Designing a nanobody against a PaaB family protein

The target was a bacterial phenylacetic acid degradation PaaB family protein: MATGQLYEVFARRTRDEALGHVGTVNATSIDFARVYARTTYDEENWIEMVVVKRVAMVPVIELEPLVEFKEAD

The starting nanobody, numbered sequentially along its chain, was: QVQLVESGGGLVQAGGSLRLSCAASGRTSSIKPVGWFRQAPGKEREIVGAIFRSDGSTYYADSVRGRVTISRDYAQNTVYLQMNSLKPEDTAVYYCAAEEIVGYDSDGIEILKEYWGQGTQVTVSS

A model of the two together, with the target as the first chain:
Amino acid sequence: MATGQLYEVFARRTRDEALGHVGTVNATSIDFARVYARTTYDEENWIEMVVVKRVAMVPVIELEPLVEFKEAD
Amino acid sequence: QVQLVESGGGLVQAGGSLRLSCAASGRTSSIKPVGWFRQAPGKEREIVGAIFRSDGSTYYADSVRGRVTISRDYAQNTVYLQMNSLKPEDTAVYYCAAEEIVGYDSDGIEILKEYWGQGTQVTVSS
């Protein structure tokens, strides 16, 4: 049974711009991630759109936590 | 809990039409989309289109836009892929697939389960 993973969506409208972050989708597989990305962020005429698993993104500088809600380990 | 069964595949001449069916059984009320995918020999699997349960909206890949229609029959719990003006390039195994919301984690993110049919062969002769 596959569980959902977060995918970050990057896209651009023209060849002269870099891929920019347009949003996040949750899907069990790359196949559905591609479907959700195309349908959720469909108001622009994208010439390129890619998805990447959030877990494949390696931190270089980590964001400091502002608030911790978890009470037990 | 959800089973998907495709049917309707076969051999058809170029220019012809074919309707594929994806019958769903089991607990279908939590299904988000039903998508149609295809895979030709030696190629990666690609989306054909999808229909969303919430509002019935549809999505179609550019390669098939204008030639396919996805629809739903509520009484039969079935999603259809109507393909017209078929070309030899449409030859592939066609799959239906669905995602079900089965719960939510502690962060409120949907816990999803994915279901795939076994596939049905479509062959378009020139």

All structures and binding effects described here were computed, and none were measured.

In the first trial, the mutation F to I at binder position 52 was predicted to be strongly affinity-enhancing. Both side chains lay against target Y36 and T39, but contacts around this CDR2 site shifted. Binder K32 reached target Y36 and binder A50 reached target V35, while binder R45 lost its salt bridge to target D31. The smaller, branched isoleucine may have let the surfaces settle together better. This design became the parent.

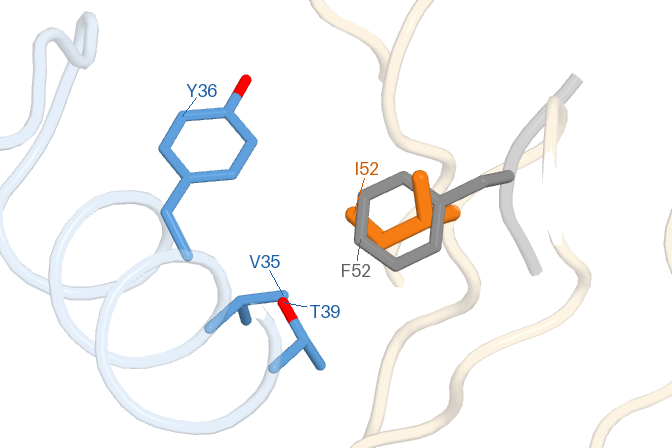
F to I at position 52 is shown with target V35, Y36 and T39, with the old side chain gray, the new one orange and the target's residues blue. Each close-up shows one of several predicted models, with close polar atoms joined by dashes; a bond that most other predictions lack is treated as absent in the text.

After P to G at position 33 and T to P at position 58, the binder showed a predicted loss in affinity. Proline 33 in CDR1 had rested on target F32 and Y36, which glycine hardly reached, and position 58 lost its faint contact with target T39. Reduced nonpolar contact was a plausible cause, though either mutation could have contributed.

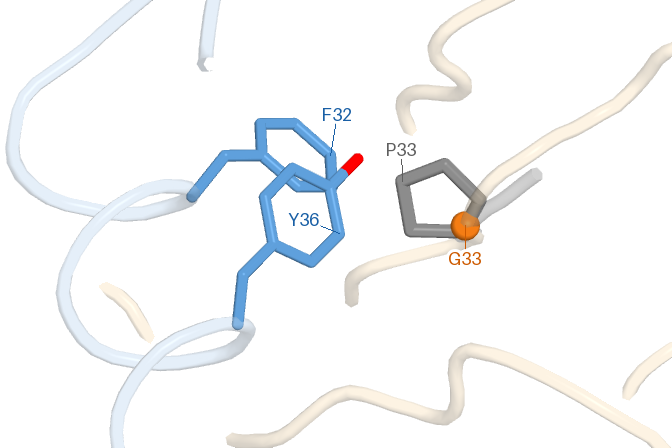
P to G at position 33 is shown with target F32 and Y36.

A to R at position 50 amounted to a large downgrade in modelled binding. Alanine had touched only target V35. Arginine also reached target Y36 and hydrogen-bonded to T39, but binder K32 and P33 lost their packing on the target's aromatic rings. The long side chain apparently gained its contacts at its neighbors' expense.

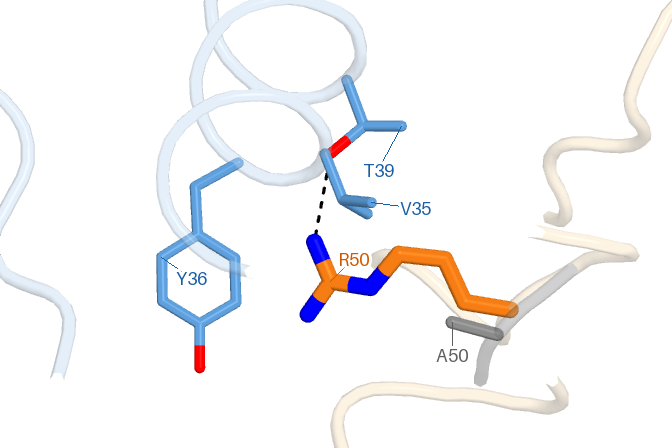
A to R at position 50 is shown with target V35, Y36 and T39, the old binder laid onto the new pose.

With P to L at position 33, predicted binding improved. Leucine kept proline's contacts with target F32 and Y36 and added V35, probably covering this hydrophobic face of the helix more fully. The mutation was carried into the parent.

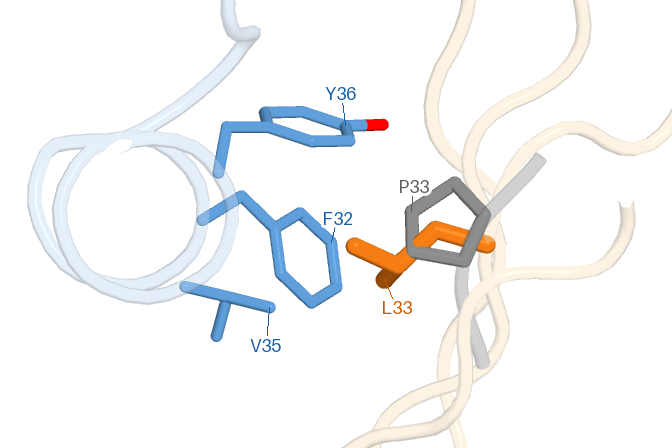
P to L at position 33 is shown with target F32, V35 and Y36.

When K to M at position 32 was paired with Y to A at position 59, computed binding got much worse. Binder K32 had lain against target Y36, and binder Y59 against target V35 and R38. Both replacements only grazed those partners, so two supports were weakened at once and their shares of the loss could not be separated.

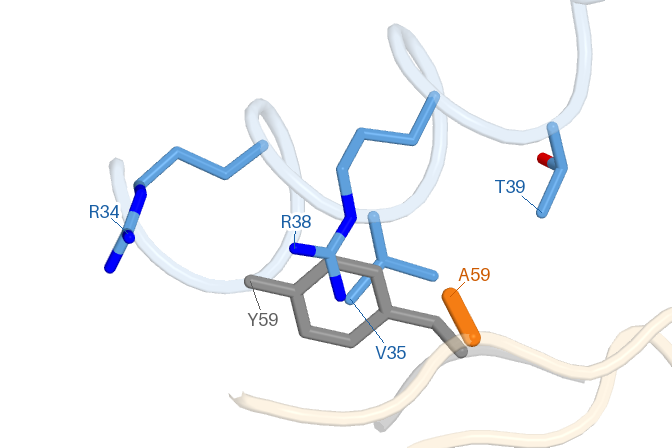
Y to A at position 59 is shown with target R34, V35, R38 and T39.

The variant with Y to R at position 59 was predicted to bind far less strongly. Arginine formed a salt bridge with target D42, but gave up tyrosine's contact with V35 and brought a positive charge close to target R38. Repulsion and the loss of the ring's packing probably outweighed the new ion pair.

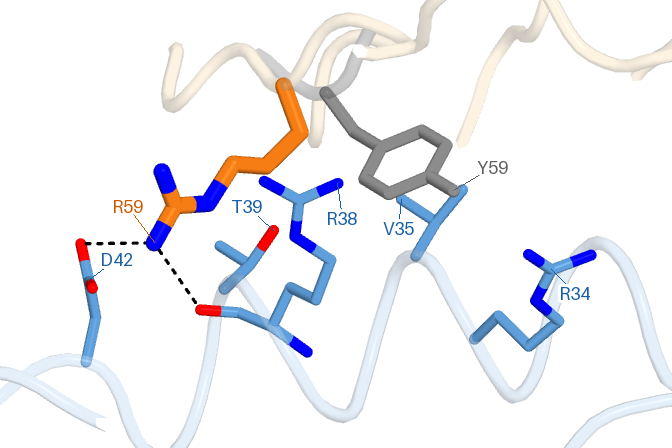
Y to R at position 59 is shown with target R34, V35, R38, T39 and D42.

The next trial, L to D at position 33 with E to Y at position 114, was computed to be strongly affinity-reducing. No reliable pose emerged. In the parent, L33 covered a hydrophobic patch, and E114 in CDR3 hydrogen-bonded to target T28 while touching A2 and F32. A charge on the patch or a bulky ring beside T28 could each have been disruptive.

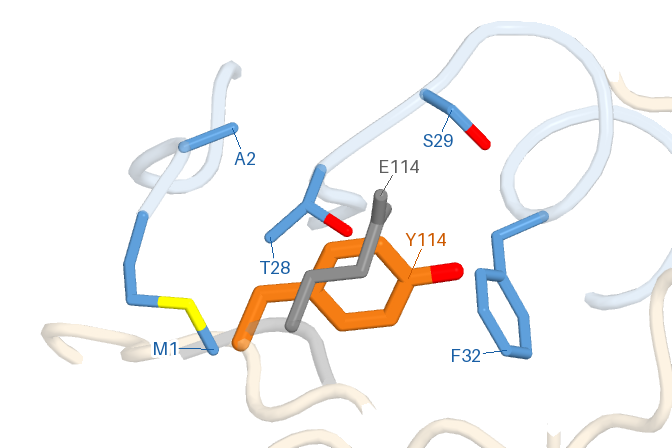
E to Y at position 114 is shown with target M1, A2, T28, S29 and F32.

After A to F at position 50, predicted affinity fell far below the parent's. The variant could not be placed with confidence. Together with the arginine result, this suggested that the space where alanine met target V35 had little room for a large side chain, charged or hydrophobic.

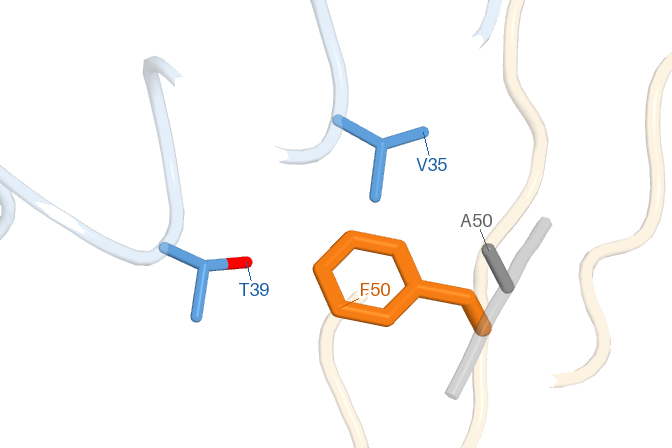
A to F at position 50 is shown with target V35 and T39.

S to K at position 57, together with A to S at position 98, proved an upgrade to predicted binding. Serine 57 had simply rested on target T39. Lysine kept that contact, hydrogen-bonded to the T39 backbone and formed a salt bridge with target D42. Position 98 went from no steady contact to brushing target F32. The lysine seemed the likelier contributor, but it was not tested alone. Both mutations entered the parent.

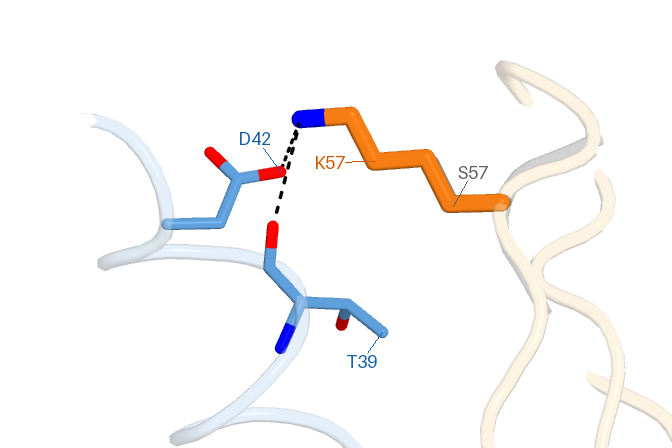
S to K at position 57 is shown with target T39 and D42.

With E to Q at position 110 and L to Y at position 112, modelled binding suffered badly. Binder L112 had nestled among target G4, N26, A27 and T28, whereas tyrosine kept only N26 and T28. The backbone hydrogen bond from position 110 to target N26 also disappeared. This stretch of CDR3 seemed to depend on a close fit that one or both mutations disturbed.

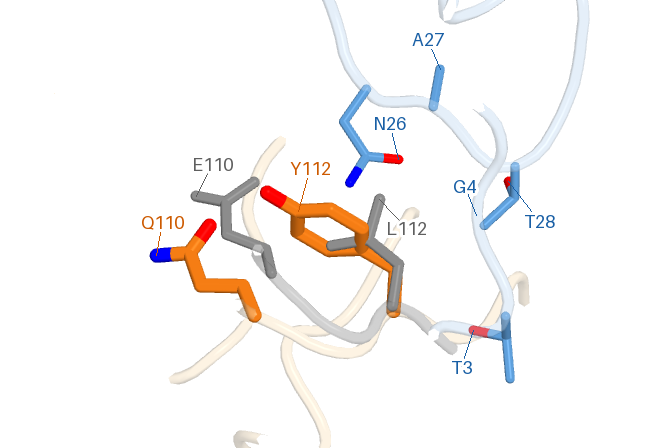
L to Y at position 112 and E to Q at position 110 are shown with target T3, G4, N26, A27 and T28.

For G to D at position 35 combined with Y to L at position 59, predicted binding got much worse. There was no dependable pose to inspect. Binder G35 had sat just within reach of target F32, where a carboxylate might fit poorly. Leucine, for its part, could not make the hydrogen bond that Y59 formed with target R34 in this parent.

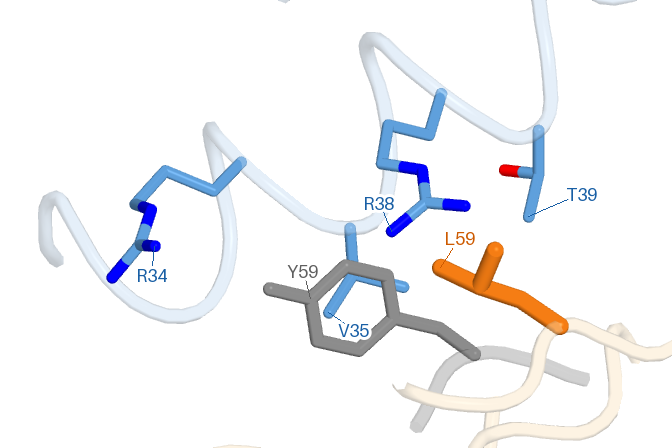
Y to L at position 59 is shown with target R34, V35, R38 and T39.

The variant with L to R at position 33 was expected to bind far less strongly. Its position on the target was uncertain. Because this mutation came alone, it supported the inference that the patch of target F32, V35 and Y36 preferred leucine's nonpolar surface to a charged group.

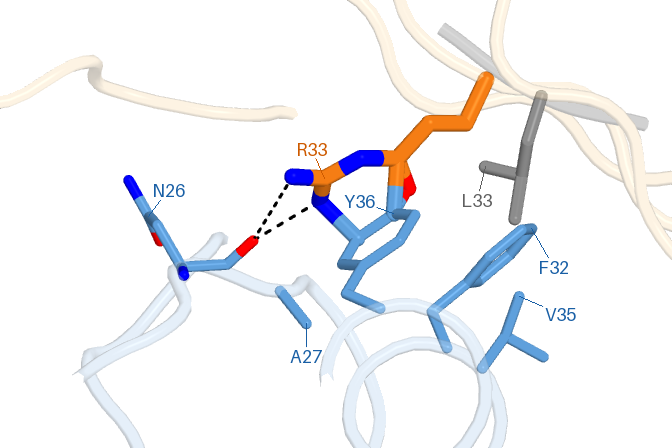
L to R at position 33 is shown with target N26, A27, F32, V35 and Y36.

G to R at position 35 with S to E at position 98 was classed as strongly affinity-reducing in the prediction. Both original residues were small and only skimmed target F32. Their larger, charged replacements may have crowded that ring or disturbed the nanobody itself, but no credible complex was available to distinguish these explanations.

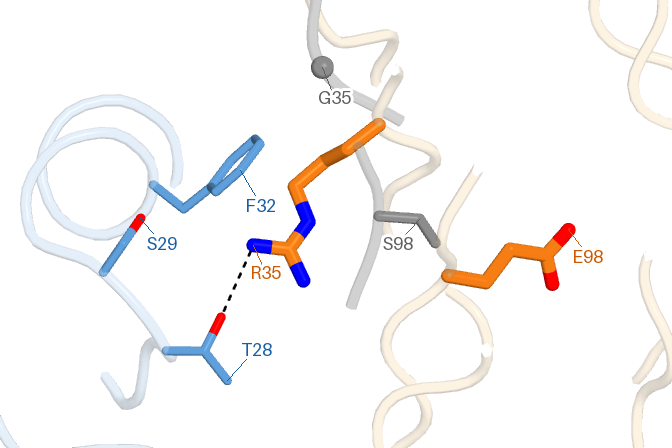
G to R at position 35 and S to E at position 98 are shown with target T28, S29 and F32.

After I to Y at position 52 and E to D at position 114, the binder lost predicted affinity. Tyrosine added a hydrogen bond to target T39, and the shorter aspartate traded a hydrogen bond with target T28 for one with the A2 backbone. Meanwhile, binder L33 lost target V35, and binder L112 lost target G4 and T28. The new polar contacts apparently did not repay the lost packing.

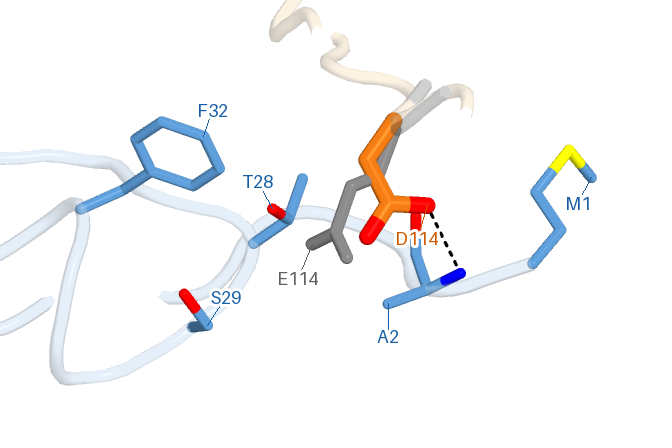
E to D at position 114 is shown with target M1, A2, T28, S29 and F32.

Y to N at position 59 with E to S at position 114 was a downgrade to computed binding. Asparagine still touched target V35 and R38, and serine still touched T28, but the hydrogen bonds to R34 and T28 were gone. Binder L112 also slipped off T28. Both side chains were polar, yet perhaps too short to replace the originals.

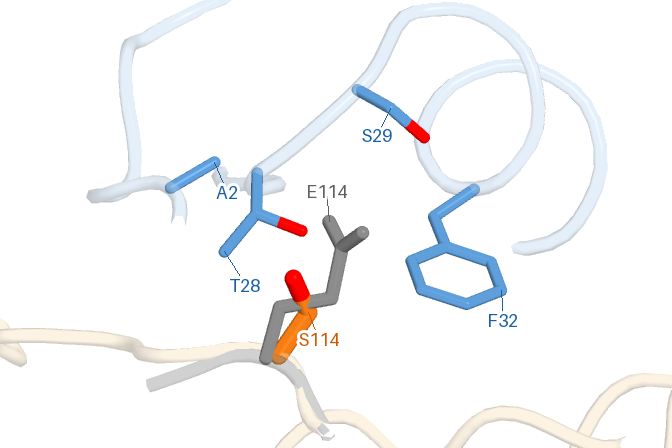
E to S at position 114 is shown with target A2, T28, S29 and F32.

With E to F at position 99, predicted binding suffered severely. This CDR3 glutamate had hydrogen-bonded to the backbone and side chain of target T28 and to Y36, while lying against A27 and F32. Phenylalanine could supply none of those bonds, which probably explained why the variant had no convincing pose despite the aromatic surroundings.

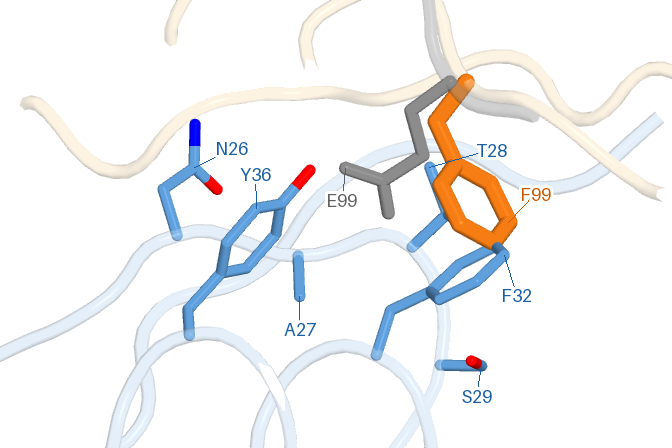
E to F at position 99 is shown with target N26, A27, T28, S29, F32 and Y36, the variant laid onto the parent's pose.

When A to L at position 50 came with I to H at position 52, modelled binding got much worse. The predicted arrangement was unreliable. Leucine added bulk facing target V35, and histidine put a polar ring where isoleucine had met target Y36 and T39. The result fitted the earlier signs of limited space at position 50, without isolating that cause.

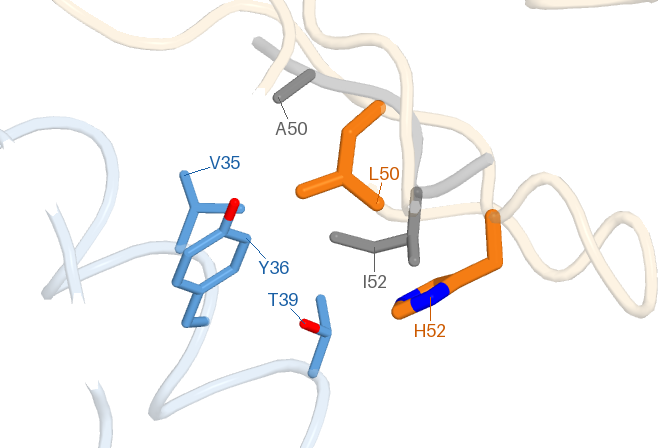
I to H at position 52 and A to L at position 50 are shown with target V35, Y36 and T39.

The variant with I to Y at position 52 and Y to R at position 59 was predicted to bind much less strongly. Tyrosine 52 kept its contacts with target Y36 and T39. Arginine again paired with target D42 while sitting close to the like charge of R38, and the hydrogen bond to R34 was lost. Binder L33 and A50 both left target V35. Since the arginine alone had been costly in an earlier parent, it probably contributed here too.

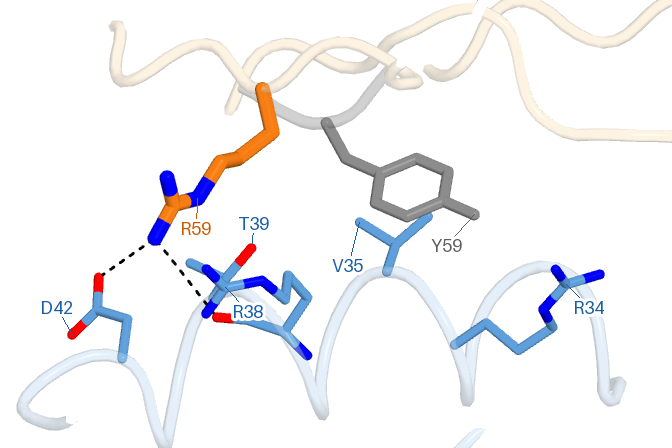
Y to R at position 59 is shown with target R34, V35, R38, T39 and D42.

The best design carried F to I at position 52, P to L at position 33, S to K at position 57 and A to S at position 98. It was predicted to bind far better than the starting nanobody, with moderate confidence in its interface. Its sequence was: QVQLVESGGGLVQAGGSLRLSCAASGRTSSIKLVGWFRQAPGKEREIVGAIIRSDGKTYYADSVRGRVTISRDYAQNTVYLQMNSLKPEDTAVYYCASEEIVGYDSDGIEILKEYWGQGTQVTVSS

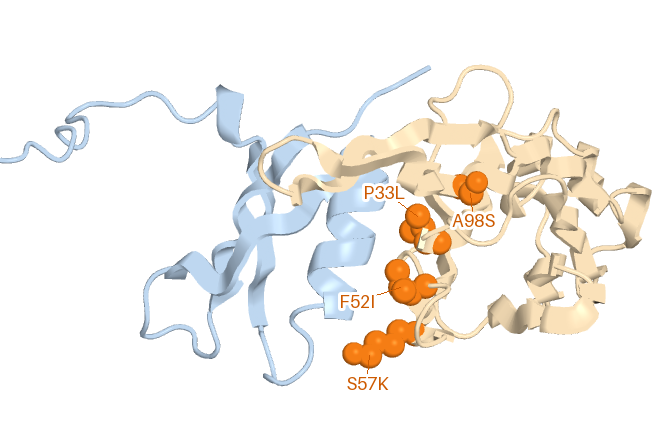
The final complex is shown with the target pale blue, the binder pale orange and the side chains that differ from the start as orange spheres.

The predictions favored a close, nonpolar fit to the target helix bearing F32, V35, Y36 and T39, supplied by leucine at binder position 33, isoleucine at 52 and a small alanine at 50. Around this core, they favored binder Y59 against target R34, V35 and R38 and, on evidence from paired mutations, K57 reaching target D42. In CDR3, glutamate at 99 was preferred for its hydrogen bonds to target T28 and Y36, with E114 and L112 apparently also suited to the surface around T28.

The predictions disfavored bulk at binder position 50, charge at 33, a positive side chain at 59 beside target R38 and, less certainly, large or charged residues at 35 and 98. New hydrogen bonds and salt bridges did not pay off in designs that gave up packing on the helix.